Engineer: The target is a GIY-YIG domain-containing protein from Candidatus Omnitrophota: MRRKTLVVRKESKREGRFWAYIVECIDGTYYTGFTNDLEKRIKRHNDGLASKYTRSRLPVKFVWTKEYRQLGLALKAEIMIKGLTRLQKESLVKGKQL

The starting antibody Fv, numbered sequentially along each chain, is: VH: EVKLHQSGAELVNPGASVKISCKAPGYGIGNSPIEWVKQRPGHGLEWIGEILPPIGRTNYNEKFKDKATFTADTSSNTAYMQLSSLTSDDSAVYYCAKGYYSYWGQGTTVTVSS VL: DIELTQSPSSMYASLGERVTITCKASQDVSNLLNWFQQKPGKSPKTLIYHANRLEDGVPSRFSGSGSGQDYSLIISSLEFEDMGIYYCLQRRGRQETFGGGTKLELK

The two are predicted to dock like this:
């Protein structure tokens, strides 16, 4: 079984503009993701083409974003934020650090 | 408590424009939307719209779409609202807010002379 | 747009009285509703977010309830410093909208 680890490690060091984000769904729930283009990503969400979770809870809107200079940093941030409690995510949205 | 700091009061002629600033000195403006709110004397609160730094994504109340223009400068932690073609109906206190309205600016009074 | 109707538009109440202010939405807002207090000459202050969650630093005598289209702000025992104007705001629609306000005065 060949691993894709080498390709993933190269792409994780890729420099550019990347974001981790939280959207608020129409039912008040949060969804965490990442992207290299916030405008394209929110459009895909609201077109029902991005996530099964958000597709049934449209429209969604950004309530928190953070820019990262490397793909791997944005991915790590997404994983960390997905592990937060609802209350901790609310603290991020309010501008508090965890 | 962290507060947003807005620019000072403006007294202006009809037809002029003003630009109100809203600075977030504690933790930047780039993480969540900035809301703008109008309150005329003796009236309630009216949502003007919001901006999401750093991409400049805006969502305007249709009533204000031709009146207000939002910009933001994440390097200076400052959001701006420009009001154009001022009339007496634009005389009001204008607020900025952030973090699900957890933080409000002190308000900027704009007075359009007759 | 989702319209919010607050009731009453104004009221008088005595110190220690339980006060209830209502906010009725023209459509379901799914608890995406905030309550604010504004004292004369001051900025609005958030009291309640997500219909029933108390903002940090707000006294526990304030609470929010409701769901769907019908929401209430409750002050369990009125204090002198609670005088002012109260507003609801819905955040579910594309356009956010405020209620018309409720002026609360000491009897």
């Amino acid at each position: 079984m060949r691993r894709k680890t080498l390709v993933v490690r190269k792409e994780s060091k890729r420099e550019g503009r990347f974001w981790a984000y939280i959207v608020e769904c129409i039912d008040g729930t949060y969804y965490t993701g990442f992207t290299n283009d916030l405008e394209k990503r929110i459009k895909r969400h609201n077109d029902g083409l991005a996530s099964k979770y958000t597709r049934s809870r449209l429209p969604v809107k950004f309530v928190w974003t953070k820019e990262y200079r490397q793909l791997g940093l944005a991915l790590k941030a997404e994983i960390m934020i997905k592990g937060l409690t609802r209350l901790q995510k609310e603290s991020l949205v309010k501008g508090k650090q965890l | 408590e962290v507060k947003l700091h807005q620019s000072g009061a403006e007294l202006v002629n009809p037809g002029a424009s003003v630009k109100i600033s809203c600075k977030a000195p504690g933790y930047g403006i780039g993480n969540s939307p900035i809301e703008w709110v109008k309150q005329r004397p003796g009236h309630g609160l009216e949502w003007i719209g919001e901006i999401l730094p750093p991409i400049g994504r805006t969502n305007y109340n249709e009533k204000f779409k031709d009146k207000a223009t939002f910009t933001a400068d994440t390097s200076s932690n400052t959001a701006y609202m420009q009001l154009s073609s001022l009339t007496s109906d634009d005389s009001a206190v204008y607020y900025c807010a952030k973090g699900y309205y957890s933080y409000w600016g002190q308000g900027t009074t704009v007075t359009v002379s007759s | 747009d989702i319209e919010l109707t607050q009731s009453p538009s104004s009221m008088y109440a005595s110190l220690g009285e339980r006060v209830t202010i209502t906010c009725k939405a023209s459509q379901d807002v799914s608890n995406l509703l905030n309550w604010f207090q504004q004292k004369p000459g001051k900025s609005p202050k958030t009291l309640i977010y997500h219909a029933n969650r108390l903002e940090d630093g707000v006294p526990s005598r304030f609470s929010g309830s409701g769901s769907g289209q019908d929401y209430s702000l409750i002050i369990s025992s009125l204090e002198f410093e609670d005088m002012g104007i109260y507003y609801c705001l819905q955040r579910r629609g594309r356009q956010e909208t405020f209620g018309g306000g409720t002026k609360l005065e000491l009897k």

Analyst: The structures and binding effects, however plausible, are computed predictions rather than measurements.

Engineer: What do heavy-chain tyrosine 100 to asparagine and tyrosine 103 to valine do to binding?

Analyst: Predicted binding is about unchanged, so neither is kept. In CDR-H3, Tyr100 hydrogen-bonds to target Glu24 and Tyr30, while Tyr103 holds target Lys94. Asn100 only grazes target Val93, and Val103 has no lasting contact. Heavy-chain Ser102 now meets Lys94, but that hardly explains why such losses cost so little.

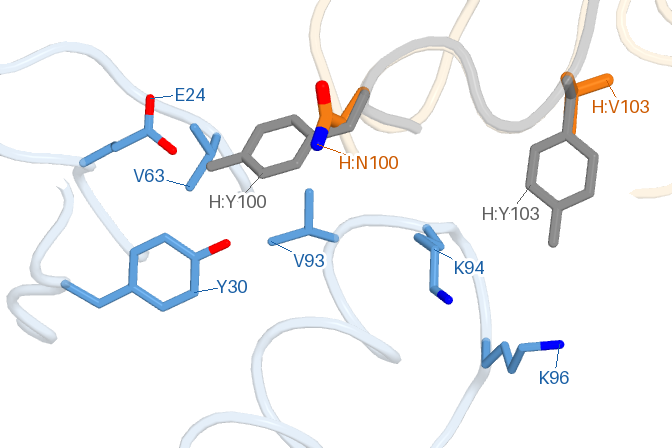
Heavy-chain tyrosine 100 to asparagine and tyrosine 103 to valine, with old side chains gray, new ones orange, and target residues including Glu24, Tyr30 and Lys94 blue. The close-ups each come from a single predicted structure, whose polar contacts are dashed; a bond that most other predictions lack is treated as absent in the text.

Engineer: How does light-chain aspartate 56 to glutamate alter recognition?

Analyst: Modelled recognition is much the same, and the starting design stays. Either acid in CDR-L2 forms a salt bridge with target Lys96, suggesting that the extra length is tolerated when the charge remains.

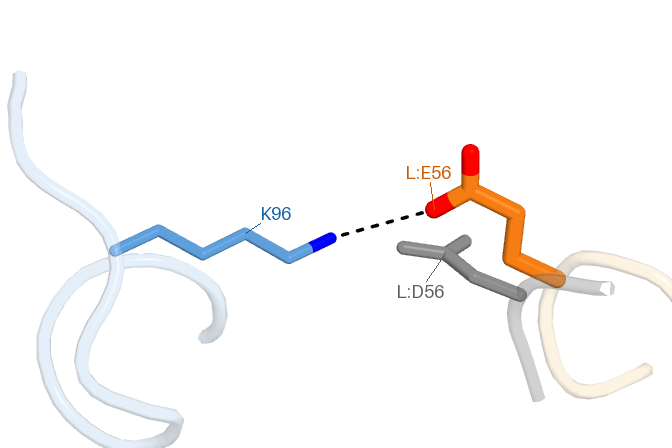
Light-chain aspartate 56 to glutamate, with target Lys96.

Engineer: Evaluate light-chain arginine 91 to asparagine: better, worse or equivalent?

Analyst: A worse binder, by prediction. Asn91 in CDR-L3 keeps the backbone hydrogen bond to target Lys61 but loses arginine's salt bridge with target Glu24. That bridge seems to outweigh the drawback of a positive charge near Lys61, so arginine stays.

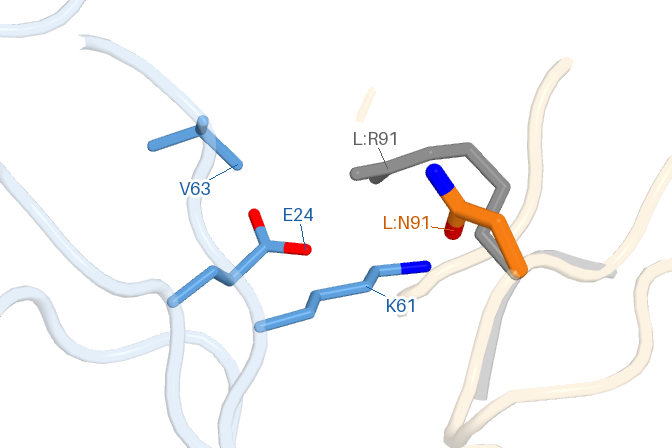
Light-chain arginine 91 to asparagine, with target Glu24, Lys61 and Val63.

Engineer: Would skipping heavy-chain leucine 52 to phenylalanine with arginine 57 to asparagine mean missing a better binder?

Analyst: No, predicted binding declines sharply. In CDR-H2, Leu52 rests against target Phe62 and Thr65, and Arg57 pairs with target Glu39. The candidate cannot be placed reliably on the target, so crowding and lost charge are both only possibilities.

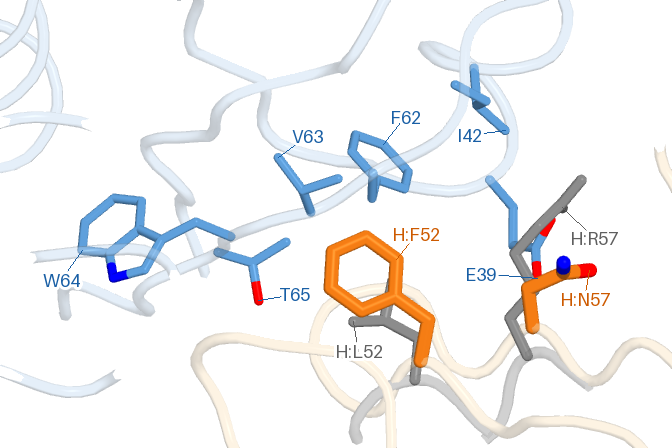
Heavy-chain leucine 52 to phenylalanine and arginine 57 to asparagine, overlaid on the earlier pose, with target Glu39, Phe62 and Thr65.

Engineer: Predict target engagement after heavy-chain arginine 57 to serine and light-chain arginine 91 to lysine.

Analyst: Probably much weaker, again with no trustworthy binding pose. These arginines pair with target Glu39 and Glu24, respectively. Serine lacks the charge, and lysine keeps it with a shorter reach, but their effects cannot be separated.

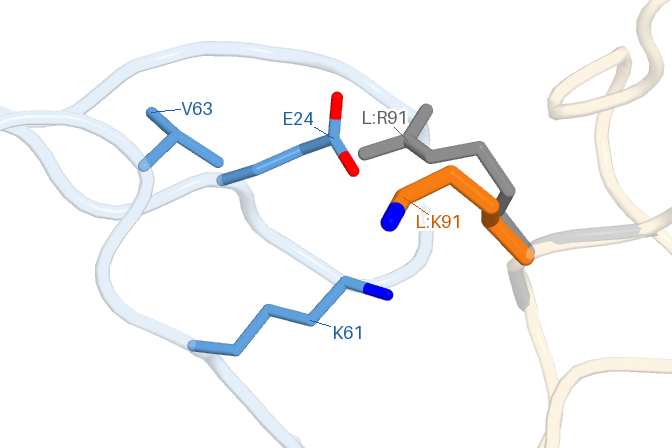
Light-chain arginine 91 to lysine, overlaid on the earlier pose, with target Glu24, Lys61 and Val63.

Engineer: Does heavy-chain isoleucine 34 to valine improve affinity?

Analyst: Yes, predicted affinity improves, making this the best design so far. Neither side chain makes lasting contact with the target. However, heavy-chain Tyr27 gains a hydrogen bond to the backbone of target Val93 and leans on Lys94, while heavy-chain Asn31 loses one to target Thr65. The smaller residue may let CDR-H1 settle differently.

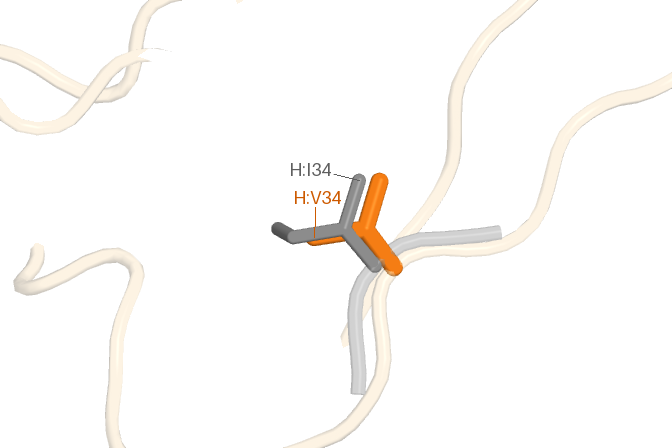
Heavy-chain isoleucine 34 to valine, with no target residue close enough to show.

Engineer: What consequence does heavy-chain glycine 99 to phenylalanine have?

Analyst: Binding is expected to become far weaker. Glycine only brushes target Val93 and Lys94, whereas the ring presses against both and Gly95. Meanwhile, heavy-chain Tyr27 loses its hold on Val93 and Lys94, and heavy-chain Tyr100 loses Lys94. The added bulk appears to displace useful neighbours, so glycine stays.

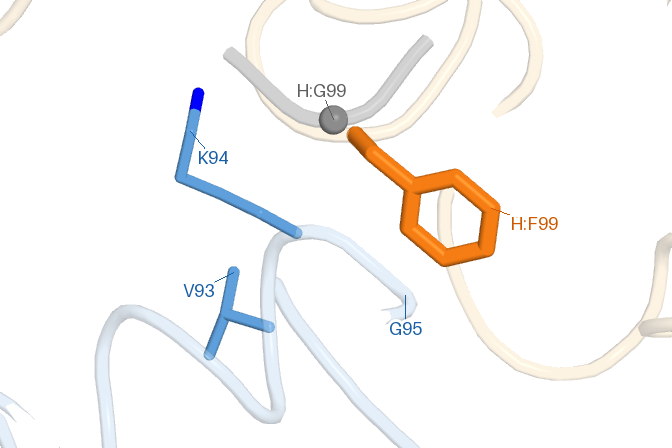
Heavy-chain glycine 99 to phenylalanine, with target Val93, Lys94 and Gly95.

Engineer: How do heavy-chain glycine 30 to serine and serine 32 to glutamine alter recognition?

Analyst: Predicted recognition improves, and both join Val34 in the best design so far. These CDR-H1 positions made only glancing contact. Now Ser30 forms a backbone hydrogen bond with target Thr65, and the longer Gln32 reaches the backbone of target Leu92. Heavy-chain Asn31 regains its bond to Thr65, though heavy-chain Tyr27 leaves target Val93 to Gly95. The new hydrogen bonds plausibly help, but neither swap can take sole credit.

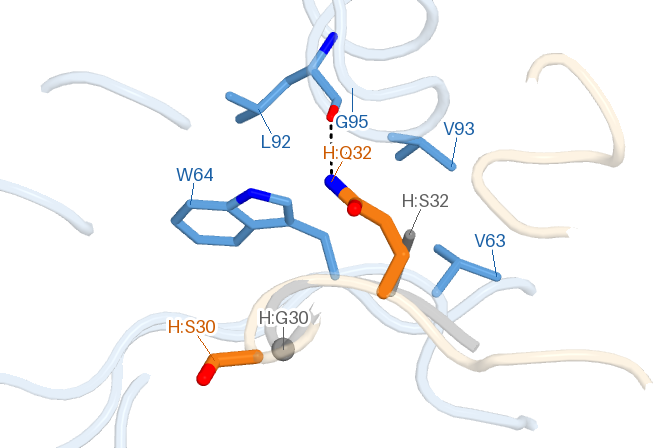
Heavy-chain serine 32 to glutamine and glycine 30 to serine, with target Val63, Trp64, Leu92 and Val93.

Engineer: Is light-chain aspartate 56 to arginine better, worse or equivalent?

Analyst: Much worse in the predictions, so it is set aside. Aspartate now only skims target Lys96, and arginine finds no stable partner. Since glutamate is tolerated here, the likely problem is bringing positive charge toward a lysine-rich patch.

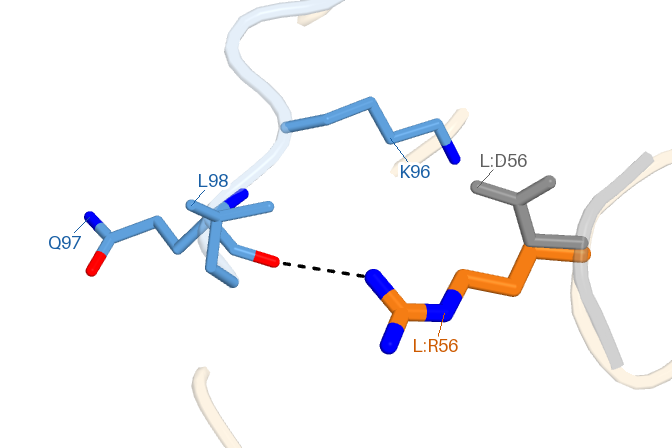
Light-chain aspartate 56 to arginine, with target Lys96, Gln97 and Leu98.

Engineer: Would I miss a better binder by skipping heavy-chain proline 33 to serine with light-chain serine 30 to tyrosine and arginine 92 to tryptophan?

Analyst: No, computed binding falls steeply. The original residues touch target Val63, Asp27 and Ile26, respectively. Losing proline's rigidity or adding large rings could disturb the fit, but the candidate's pose is too uncertain to say.

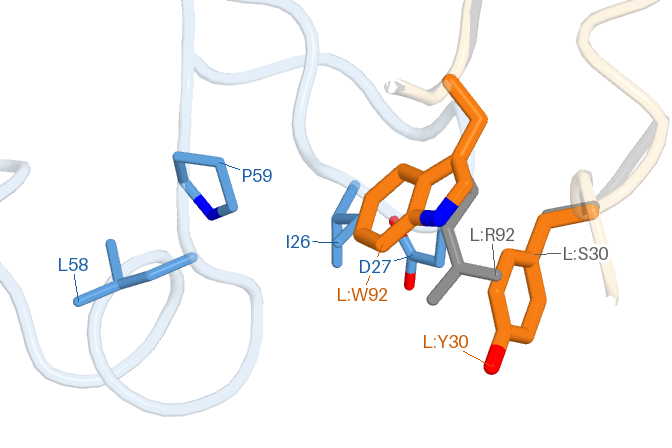
Light-chain serine 30 to tyrosine and arginine 92 to tryptophan, overlaid on the earlier pose, with target Ile26 and Asp27.

Engineer: What do you predict for heavy-chain tyrosine 27 to arginine with light-chain arginine 91 to serine?

Analyst: Probably weaker engagement, so neither is kept. Arg27 trades tyrosine's contact with target Gln97 for a hydrogen bond to the backbone of Gly95. Ser91 bonds to target Lys61 through the backbone but loses the Glu24 salt bridge. That echoes asparagine at this position, although Arg27 may also contribute.

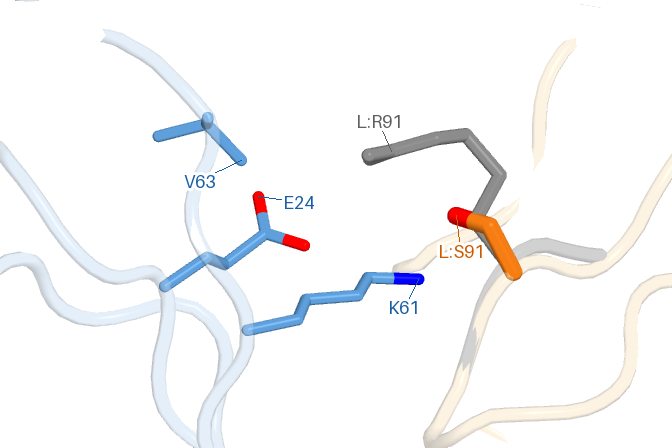
Light-chain arginine 91 to serine, with target Glu24, Lys61 and Val63.

Engineer: Does light-chain arginine 92 to tryptophan alone improve affinity?

Analyst: No, predicted affinity drops, and arginine stays. Both residues lie against target Ile26 and hydrogen-bond to its backbone, so the contacts do not explain the difference.

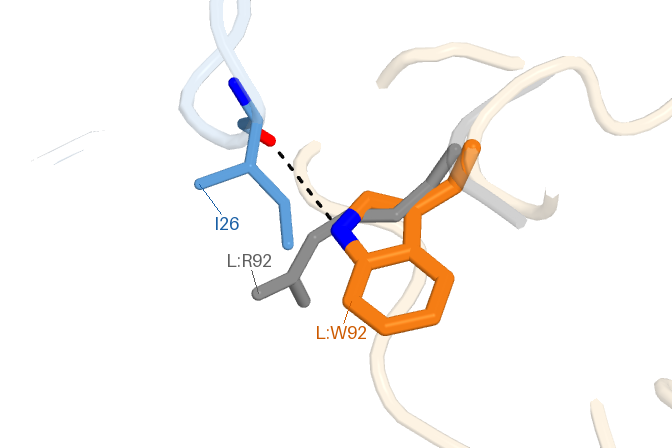
Light-chain arginine 92 to tryptophan, with target Ile26.

Engineer: What happens to binding with heavy-chain tyrosine 103 to glutamate, plus light-chain glutamate 55 to aspartate and arginine 94 to threonine?

Analyst: Modelled binding becomes stronger, and the best design so far takes all three. Glu103 gives up tyrosine's contacts with target Gly95 and just reaches Lys94. Asp55 keeps the salt bridge to Lys94 but not Lys96, while light-chain Asp56 gains one to Lys94. Thr94 brushes target Pro59, where arginine had no lasting contact, and heavy-chain Arg57 now meets target Ile42. A more negative binder may suit these lysines, but no swap is isolated.

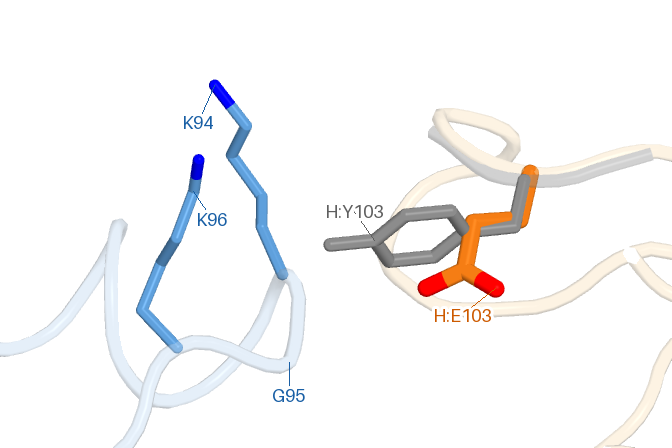
Heavy-chain tyrosine 103 to glutamate, with target Lys94, Gly95 and Lys96.

Engineer: How does recognition respond to heavy-chain asparagine 31 to glutamine, glutamate 50 to aspartate and glutamate 103 to tyrosine?

Analyst: It is predicted to stay about level, so none is adopted. Gln31 keeps the backbone-to-backbone bond with target Thr65 but loses asparagine's additional bond. Asp50 loses a faint contact with target Lys61, and Tyr103 only skims target Lys94 to Lys96. Unless these effects cancel, glutamate at 103 is not essential.

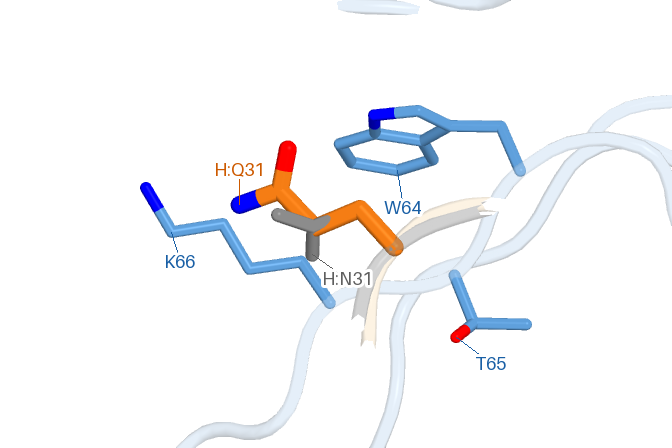
Heavy-chain asparagine 31 to glutamine, with target Trp64, Thr65 and Lys66.

Engineer: Evaluate heavy-chain leucine 52 to asparagine, glycine 99 to histidine and tyrosine 100 to asparagine.

Analyst: A far worse binder by prediction, with no dependable pose. Leu52 had nonpolar contact with target Phe62, Gly99 lay beside target Val93 and Lys94, and Tyr100 bonded to target Glu24 and Tyr30. Asn100 is tolerated in an earlier candidate, so suspicion falls more on losing leucine or crowding position 99, without proof of either.

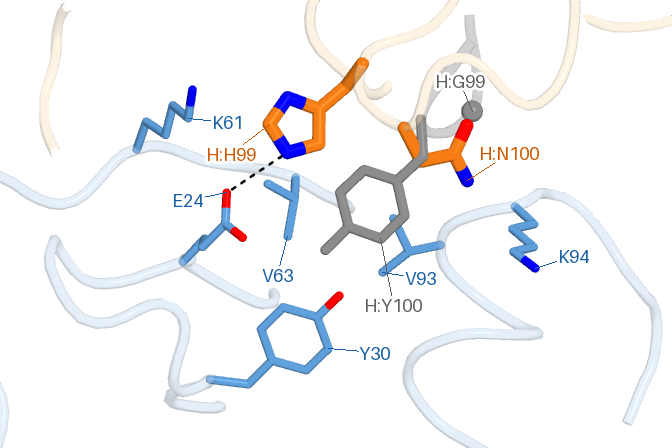
Heavy-chain tyrosine 100 to asparagine and glycine 99 to histidine, overlaid on the earlier pose, with target Glu24, Tyr30, Val93 and Lys94.

Engineer: Which design is best overall?

Analyst: The one with heavy-chain Ser30, Gln32, Val34 and Glu103 and light-chain Asp55 and Thr94. It is predicted to bind far better than the start, with a confidently modelled interface: VH: EVKLHQSGAELVNPGASVKISCKAPGYGISNQPVEWVKQRPGHGLEWIGEILPPIGRTNYNEKFKDKATFTADTSSNTAYMQLSSLTSDDSAVYYCAKGYYSEWGQGTTVTVSS VL: DIELTQSPSSMYASLGERVTITCKASQDVSNLLNWFQQKPGKSPKTLIYHANRLDDGVPSRFSGSGSGQDYSLIISSLEFEDMGIYYCLQRRGTQETFGGGTKLELK

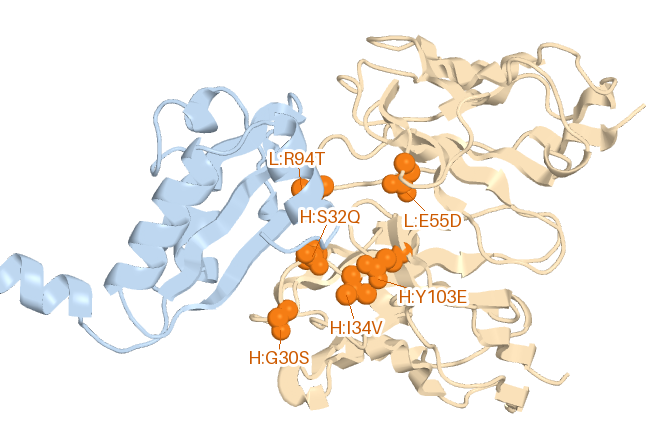
The final complex, with the target pale blue, the binder pale orange and side chains that differ from the start as orange spheres.

Engineer: What does this target want from a binder?

Analyst: The predictions favor matched charges: light-chain Arg91 against target Glu24, light-chain acids at 55 and 56 facing target Lys94 and Lys96, and probably heavy-chain Arg57 against target Glu39, though it is never swapped alone. Light-chain Tyr49, His50 and Arg53 around target Glu90, and light-chain Glu96 at target Lys61, also carry the interface but are untested.

On the heavy chain, they favor polar residues at 30 to 32 that bond to the target's backbone at Thr65 and Leu92, with the smaller valine at 34. Pro33, Leu52 and Ile55 supply nonpolar contact with target Val63, Phe62 and Leu38, respectively. Tyr100 is well connected yet seems replaceable, and position 103 appears permissive.

They disfavor bulk at heavy-chain 99, positive charge at light-chain 56, short neutral residues at light-chain 91 and tryptophan at light-chain 92.